Scientist: The binder covers a surface of strands and loops on a peptidyl-prolyl cis-trans isomerase from Cellvibrionaceae, where hydrophobic side chains mingle with charges and exposed backbone.

The target sequence is: MHVEKDRVVSFHYSLREVGGDPIEDNKGAVPMAYLHGHGNLLPALEAEMEGMTEGETRVISLPPEKAYGLRNENALQKVPVKHLIGTYKRLMPKMIVRVNTNKGERNASVIKAGKFMVELDMNHPFAGVALEFTVEVLNIREAQAEEIAHGHAHGDGGHHH

The starting binder, a minibinder of 84 residues, is: DKLFKEAEKLIKEFDKKYKGKELKNKEEFDEAFEYMQEINEVLDELRKRKDKKSKKLIKKLEKIQKELNKKFKKYWRRKGLNYQ

Structure prediction before any mutation:
């Protein structure tokens, strides 16, 4: 059985920046499971997993354009500290904060904090980063009708509406 | 002292709910974010003091802030990879 649309795929992965140190993996944790072909995984990664079989390991290199995108300079913004969600008297570089914007609540990383204004980076942490995934497929099964109807895989024992 | 008891409660809560654990879903992320805000409030009050116990509690809470920030970043990194 191979990875294809309407199959539930369970896998382990490890992730690193291309040419860099390891960032994370889930090999010591519960495998990630998803319904293939329904947009539940990074699109380019999902595409590269097509046709894999149980027990196969594949190294998948994605340039930034196919991963989390290029860095967007318009996502670097200076906002009033009062627009941050929560109360902050001390903001440090690299802190993850939530901010109210005219398009809703966003995650951001602090670049530089002033008394009244804060410079934020709202780019995804992997924007502009070429990534290497090492994927090991553990199990492939046909999806249940409920999973297809809902557009996602159900966990252990299934999720009944 | 009420402030010290509150700080110690937050430290115990970290050990019980967060230490060595990942944030698995949006509910856990939102709860951890609210917990961070409680820490921020207590830190703001502790920083007004100059005694040794306050300084020790500040150090512990700042370490917890760093650990929570790593969990937030890891959760944010996994968004868009996570199955939904």

Colleague: All the structures are computed, as is every verdict on whether a mutation strengthens, weakens or maintains binding. Each round is compared with the current lead, initially the starting binder.

Scientist: What does Phe33Ile do in the binder's second helix?

Colleague: It is predicted to destabilize the complex severely. Phe33 rests against the target's Ile85, Val97 and Arg98, whereas the variant has no reliable pose. A shorter, branched side chain probably cannot replace the broad ring across that patch.

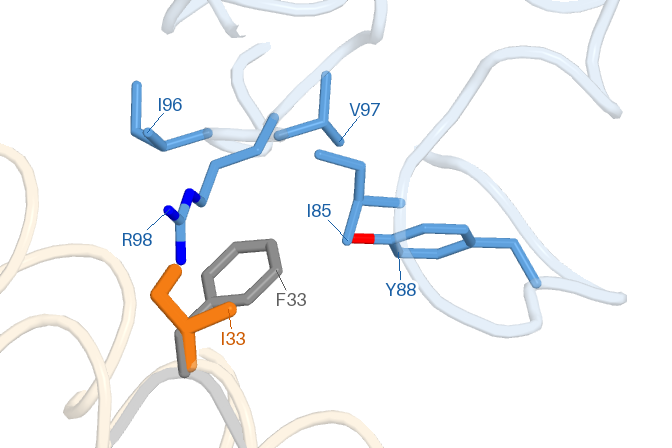
Phe33Ile overlaid on the earlier pose near target Ile85, Val97 and Arg98, with the old side chain gray, the new one orange and target residues blue. In every panel, a dashed line is a polar contact in that particular model; the text follows the consensus of the predictions, so the two can differ.

Scientist: And Lys74Leu, in the third helix?

Colleague: That comes out behind in the prediction. Lys74 only grazes the target's Glu24, and the leucine variant's placement is uncertain. Losing a positive charge near that acid may matter, but so faint a contact explains little.

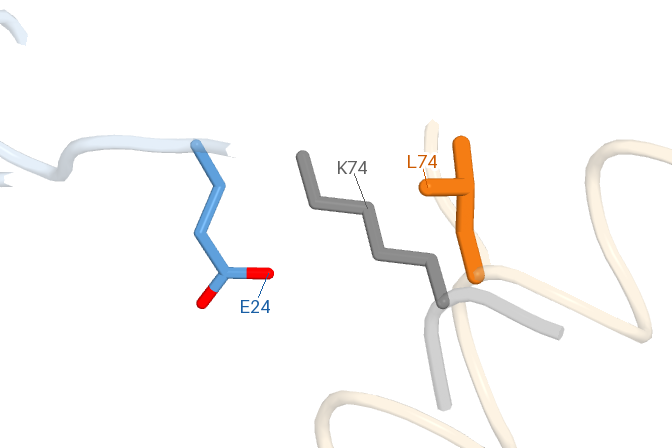
Lys74Leu beside target Glu24.

Scientist: How does Tyr83Lys fare, in the binder's tail?

Colleague: It is predicted to stabilize the complex and becomes the current lead. Tyrosine lies against the target's Asn40; lysine keeps that contact and adds a hydrogen bond between the two backbones. Elsewhere, binder Phe29 meets target Arg98, and binder Lys73 meets target Pro125. Removing the bulky ring may let the tail settle more snugly.

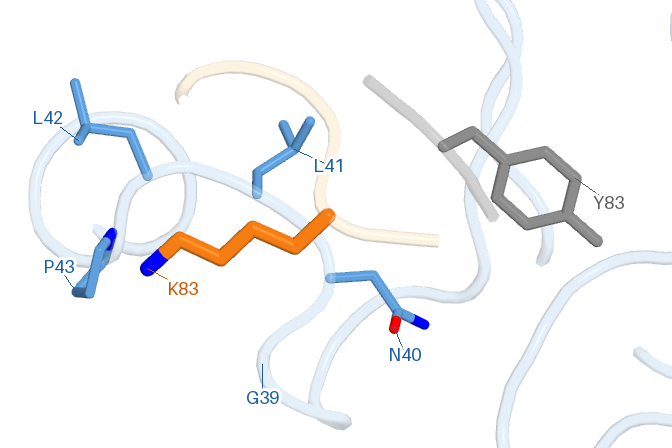
Tyr83Lys near target Asn40 and Leu41, with the old binder overlaid on the new pose.

Scientist: With Lys83 in place, what about Lys73Leu?

Colleague: It comes out ahead in the prediction, so the current lead now carries Lys73Leu/Tyr83Lys. Both side chains touch the target's Ile96 and Pro125, but leucine presumably suits these nonpolar partners better, since it brings no charge that needs water. The gain comes even though binder Arg77 loses its salt bridge to target Glu24.

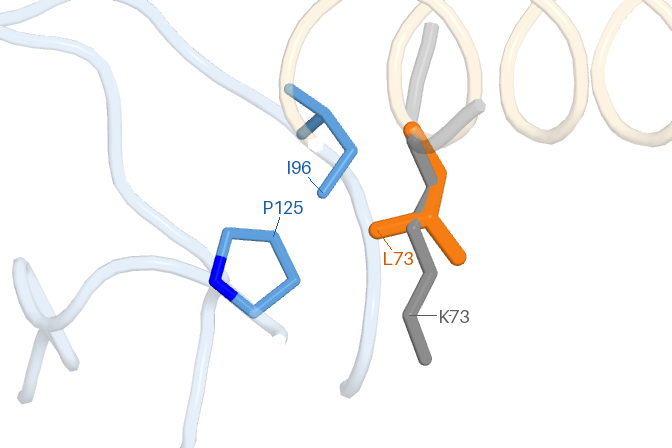
Lys73Leu with target Ile96 and Pro125.

Scientist: One helical turn along, what happens with Arg77Tyr?

Colleague: The mutation is predicted to destabilize the complex. Arg77 lies against the target's Pro125 and Phe126, while its backbone hydrogen-bonds to target His124. Tyrosine touches Glu24 and Phe126 instead, and the backbone bonds to His124 from both this position and binder Trp76 disappear. The ring may displace the end of the helix.

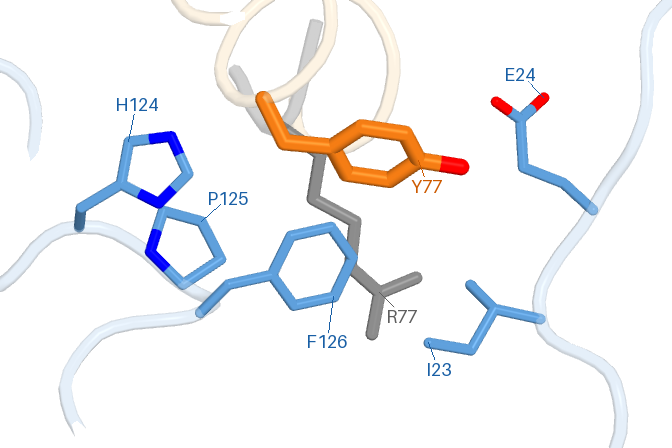
Arg77Tyr among target Glu24, His124, Pro125 and Phe126.

Scientist: Does reversing a charge with Lys56Glu matter?

Colleague: The prediction is essentially unchanged, and Lys56 stays. Neither side chain makes a lasting contact with the target from this part of the third helix, which probably explains the tolerance.

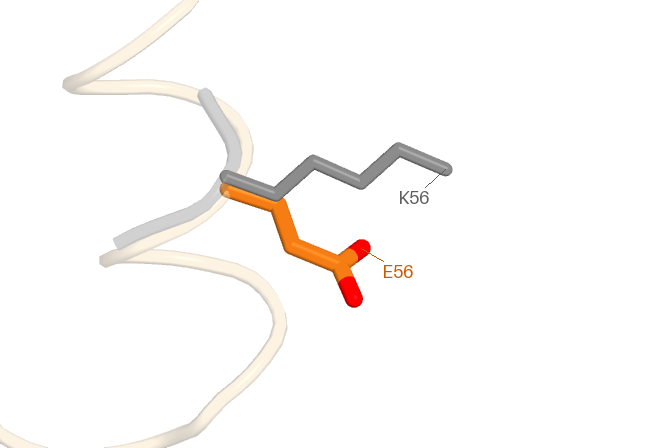
Lys56Glu, with no target residue close enough to be drawn.

Scientist: What does the round with Arg77Phe show?

Colleague: It comes out far behind in the prediction. Phenylalanine reaches the target's Tyr13, Leu15, Glu24, Tyr68 and Phe126, and its backbone bonds to Tyr68. Yet it leaves Pro125, and the backbone bonds from binder positions 76 and 77 to target His124 are lost again. The new hydrophobic contacts apparently cannot make up for the original arrangement.

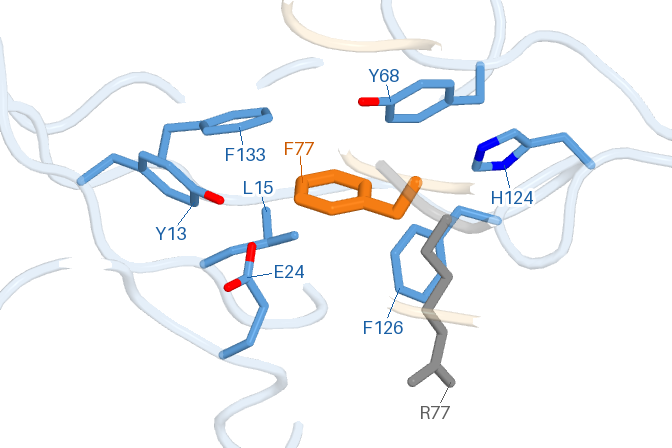
Arg77Phe with target Tyr13, Leu15, Glu24, Tyr68, His124 and Phe126.

Scientist: And something small and polar there, Arg77Thr?

Colleague: Threonine is predicted to destabilize the complex. It touches the target's His124, Pro125 and Phe126, much the same patch as arginine, but the backbone bonds to His124 are missing. Excess bulk therefore seems not to be the only way to upset this position.

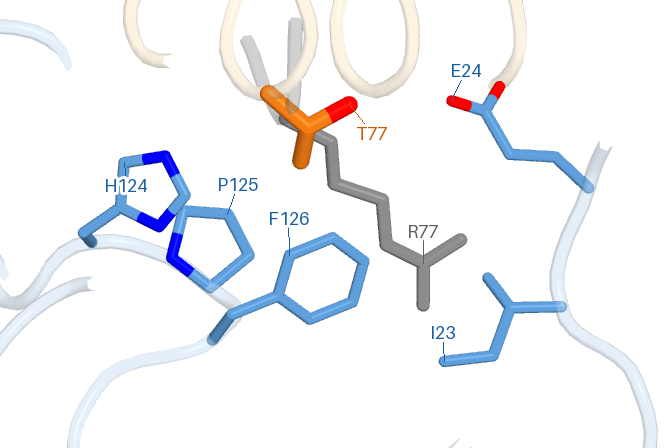
Arg77Thr near target His124, Pro125 and Phe126.

Scientist: Back in the tail, how does Leu81Val compare?

Colleague: It falls behind in the prediction. Leu81 nestles among the target's Tyr13, Met32 and Phe133 and bonds backbone to backbone with Leu42. Valine gives these up for a backbone bond to target Tyr68, suggesting it is too short for the hydrophobic pocket. Binder Arg77 regains its salt bridge to target Glu24 but loses its bond to His124.

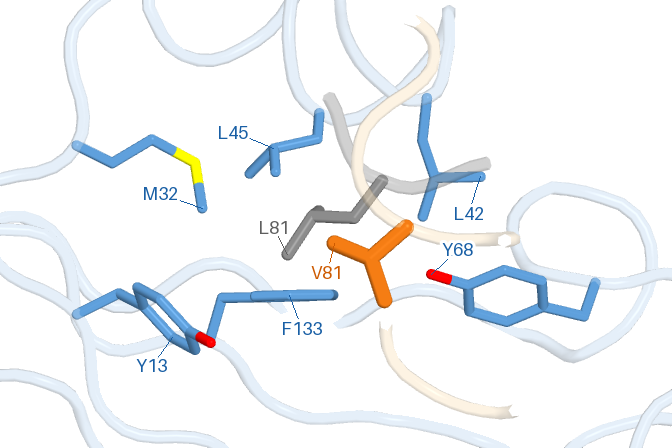
Leu81Val with target Tyr13, Met32, Leu42, Tyr68 and Phe133.

Scientist: What about Gln37Ser, in the second helix?

Colleague: It comes out about level in the prediction, so Gln37 remains. Glutamine touches the target's Gly86 and hydrogen-bonds to Tyr88 and the Thr87 backbone. Serine holds only to Thr87, but the binder's own Asn40 gains a bond to that backbone, perhaps compensating. Binder Phe33 also trades target Ile85 for Ile96.

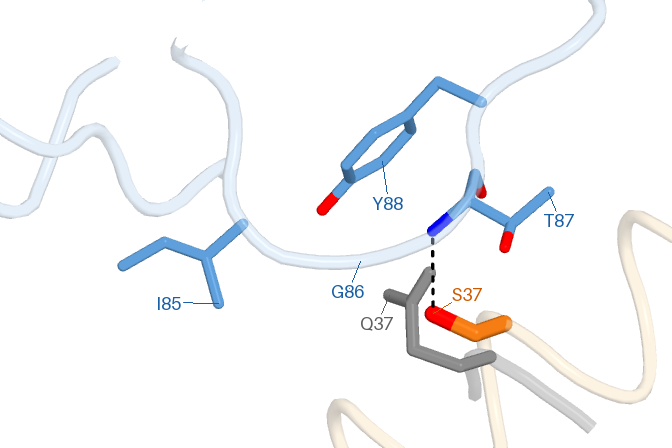
Gln37Ser beside target Gly86, Thr87 and Tyr88.

Scientist: And trimming a tail residue with Asn82Ala?

Colleague: Predicted stability hardly moves, and the current lead stands. Asn82 touches the target's Met32 and bonds to the Ala33 backbone, while alanine merely brushes that area. Binder Gln84 also loses its hold on target Ala33, Tyr34 and Leu35. These tail contacts may contribute less than their appearance suggests.

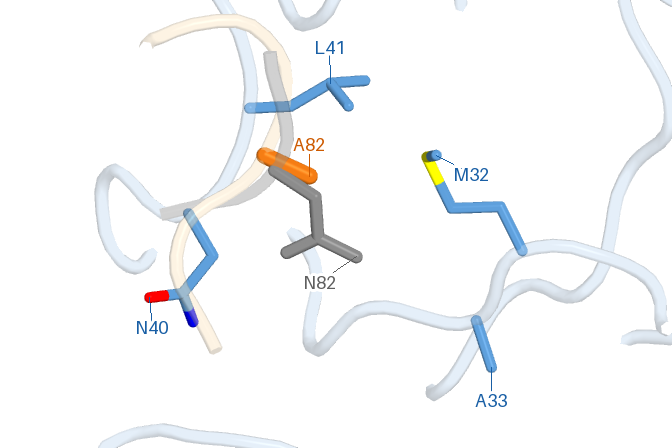
Asn82Ala near target Met32, Ala33, Asn40 and Leu41.

Scientist: How does Arg47Gln turn out?

Colleague: It is predicted to destabilize the complex. Arg47, in the second helix, lies against the target's Arg90 despite their shared positive charge, and glutamine makes no persistent contact. Arginines can stack their flat ends together, so the packing may be worth more than the repulsion costs.

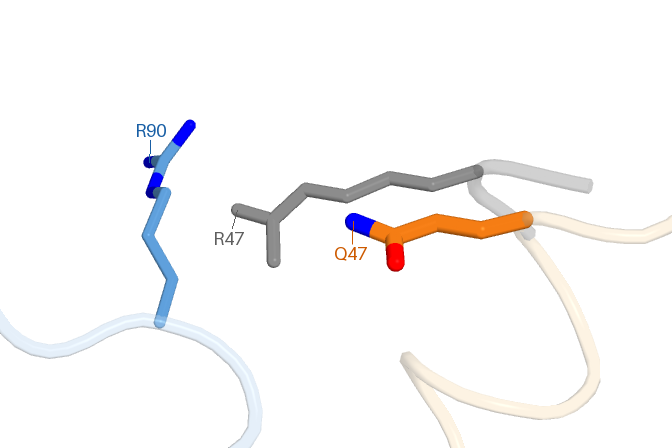
Arg47Gln beside target Arg90.

Scientist: What does a nonpolar side chain do in Gln37Met?

Colleague: It finishes neither ahead nor behind in the prediction and is not kept. Methionine rests on the target's Gly86 and Tyr88 without glutamine's hydrogen bonds. As with serine, binder Asn40 picks up the target's Thr87 backbone and binder Phe33 leaves target Ile85. This loop seems to accept several ways of being held.

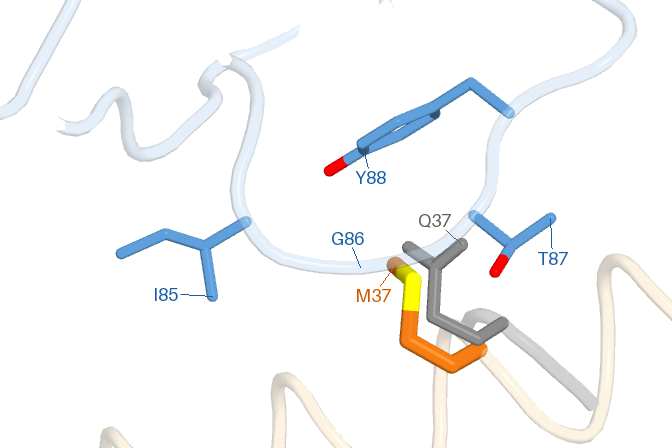
Gln37Met with target Gly86, Thr87 and Tyr88.

Scientist: And Lys74Arg?

Colleague: There is no appreciable change in predicted stability, so Lys74 stays. Arginine, like lysine, only skims the target's Glu24, and binder Gln37 slips off target Gly86. Set beside the leucine result, this suggests a preference for a positive or at least polar side chain here.

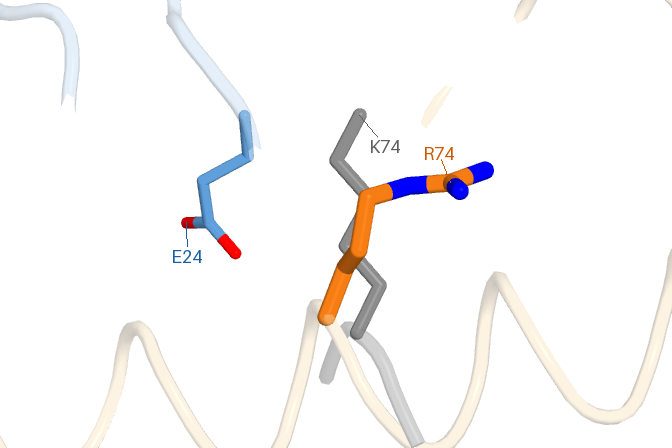
Lys74Arg near target Glu24.

Scientist: Where does Arg77Val land?

Colleague: Far behind the current lead in the prediction. Valine still touches the target's Pro125 and Phe126, but the backbone bonds from binder positions 76 and 77 to target His124 vanish, and binder Lys83 no longer packs against target Asn40. Every replacement for Arg77 loses those His124 bonds, so arginine likely supports the local geometry. The contacts do not clearly explain why valine and phenylalanine cost more than threonine and tyrosine.

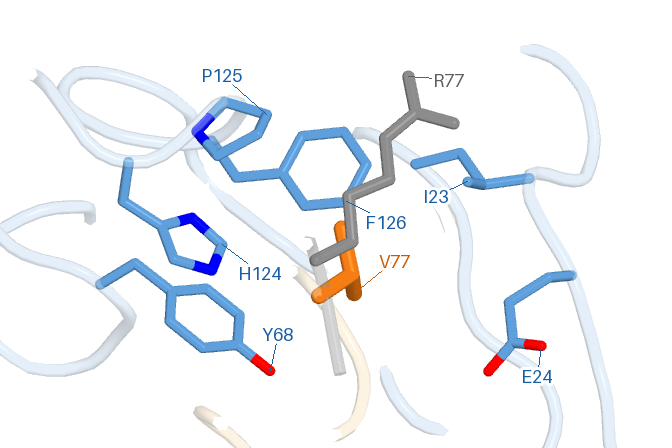
Arg77Val with target His124, Pro125 and Phe126.

Scientist: What about exchanging aromatic rings with Trp76Phe?

Colleague: That is predicted to destabilize the complex greatly. Trp76, in the third helix, spans the target's Ile96, Asn107, Ala108 and the stretch from Met122 to Pro125. Phenylalanine retains only Ile96, Asn107, Pro125 and the backbone bond to His124, while binder Arg77 loses its own bond to that histidine. The smaller ring probably leaves the site underfilled.

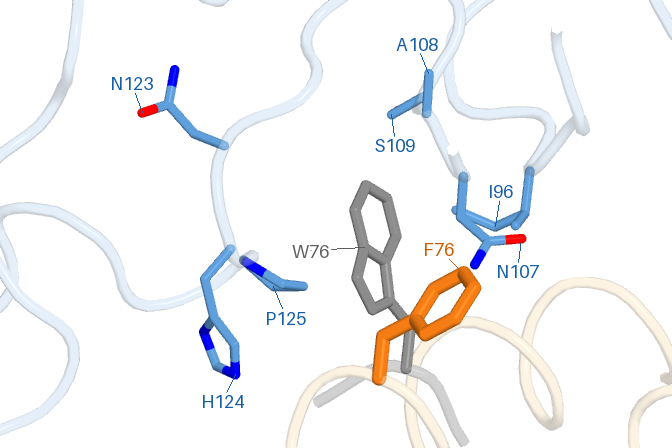
Trp76Phe among target Ile96, Asn107, Ala108, Asn123, His124 and Pro125.

Scientist: And Asn82Ile?

Colleague: The prediction puts it roughly even with the current lead, and it is not adopted. Isoleucine sits against the target's Met32 and Leu41 but cannot make asparagine's side-chain bond to Ala33. Binder Gln84 again lets go of target Ala33, Tyr34 and Leu35. Since alanine does about as well, side-chain identity seems to matter little here.

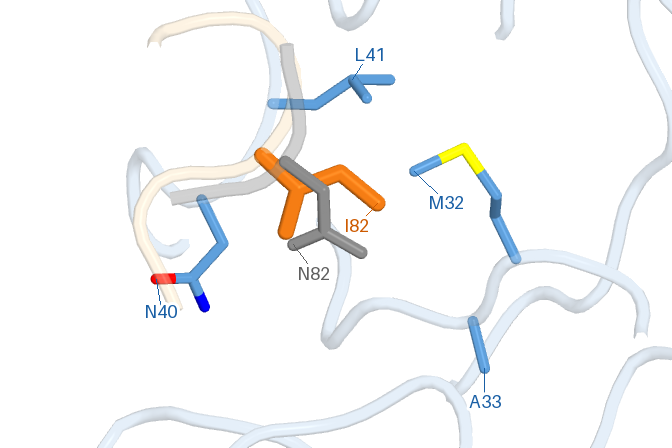
Asn82Ile beside target Met32, Ala33 and Leu41.

Scientist: Which design is best overall, then?

Colleague: The one carrying Lys73Leu/Tyr83Lys. It comes out far ahead of the starting binder in the prediction, with a confidently modelled interface.

Its sequence is: DKLFKEAEKLIKEFDKKYKGKELKNKEEFDEAFEYMQEINEVLDELRKRKDKKSKKLIKKLEKIQKELNKKFLKYWRRKGLNKQ

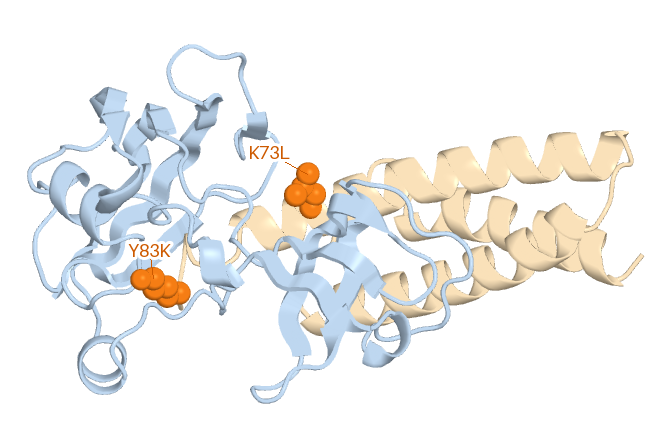
The final complex, with the target pale blue, the binder pale orange and the side chains changed by Lys73Leu/Tyr83Lys as orange spheres.

Scientist: So what does this target want from a binder?

Colleague: The predictions favor well-fitted hydrophobic side chains supported by backbone hydrogen bonds. On the binder, that means phenylalanine at 33 over target Ile85, Val97 and Arg98, leucine at 73 against target Ile96 and Pro125, and tryptophan at 76 filling the site between target Ile96 and His124. In the tail, they favor leucine at 81 among target Tyr13, Met32 and Phe133, and lysine over tyrosine at 83, where the backbone pairs with target Asn40.

They also favor arginine at 77, which seems to preserve the bonds to target His124, arginine at 47 against target Arg90, and lysine or arginine at 74. Binder positions 37, 56 and 82 tolerate the substitutions tried. The predictions argue against shrinking the hydrophobic anchors, trading the His124 bonds for extra packing, or removing a charge merely because it faces a like one.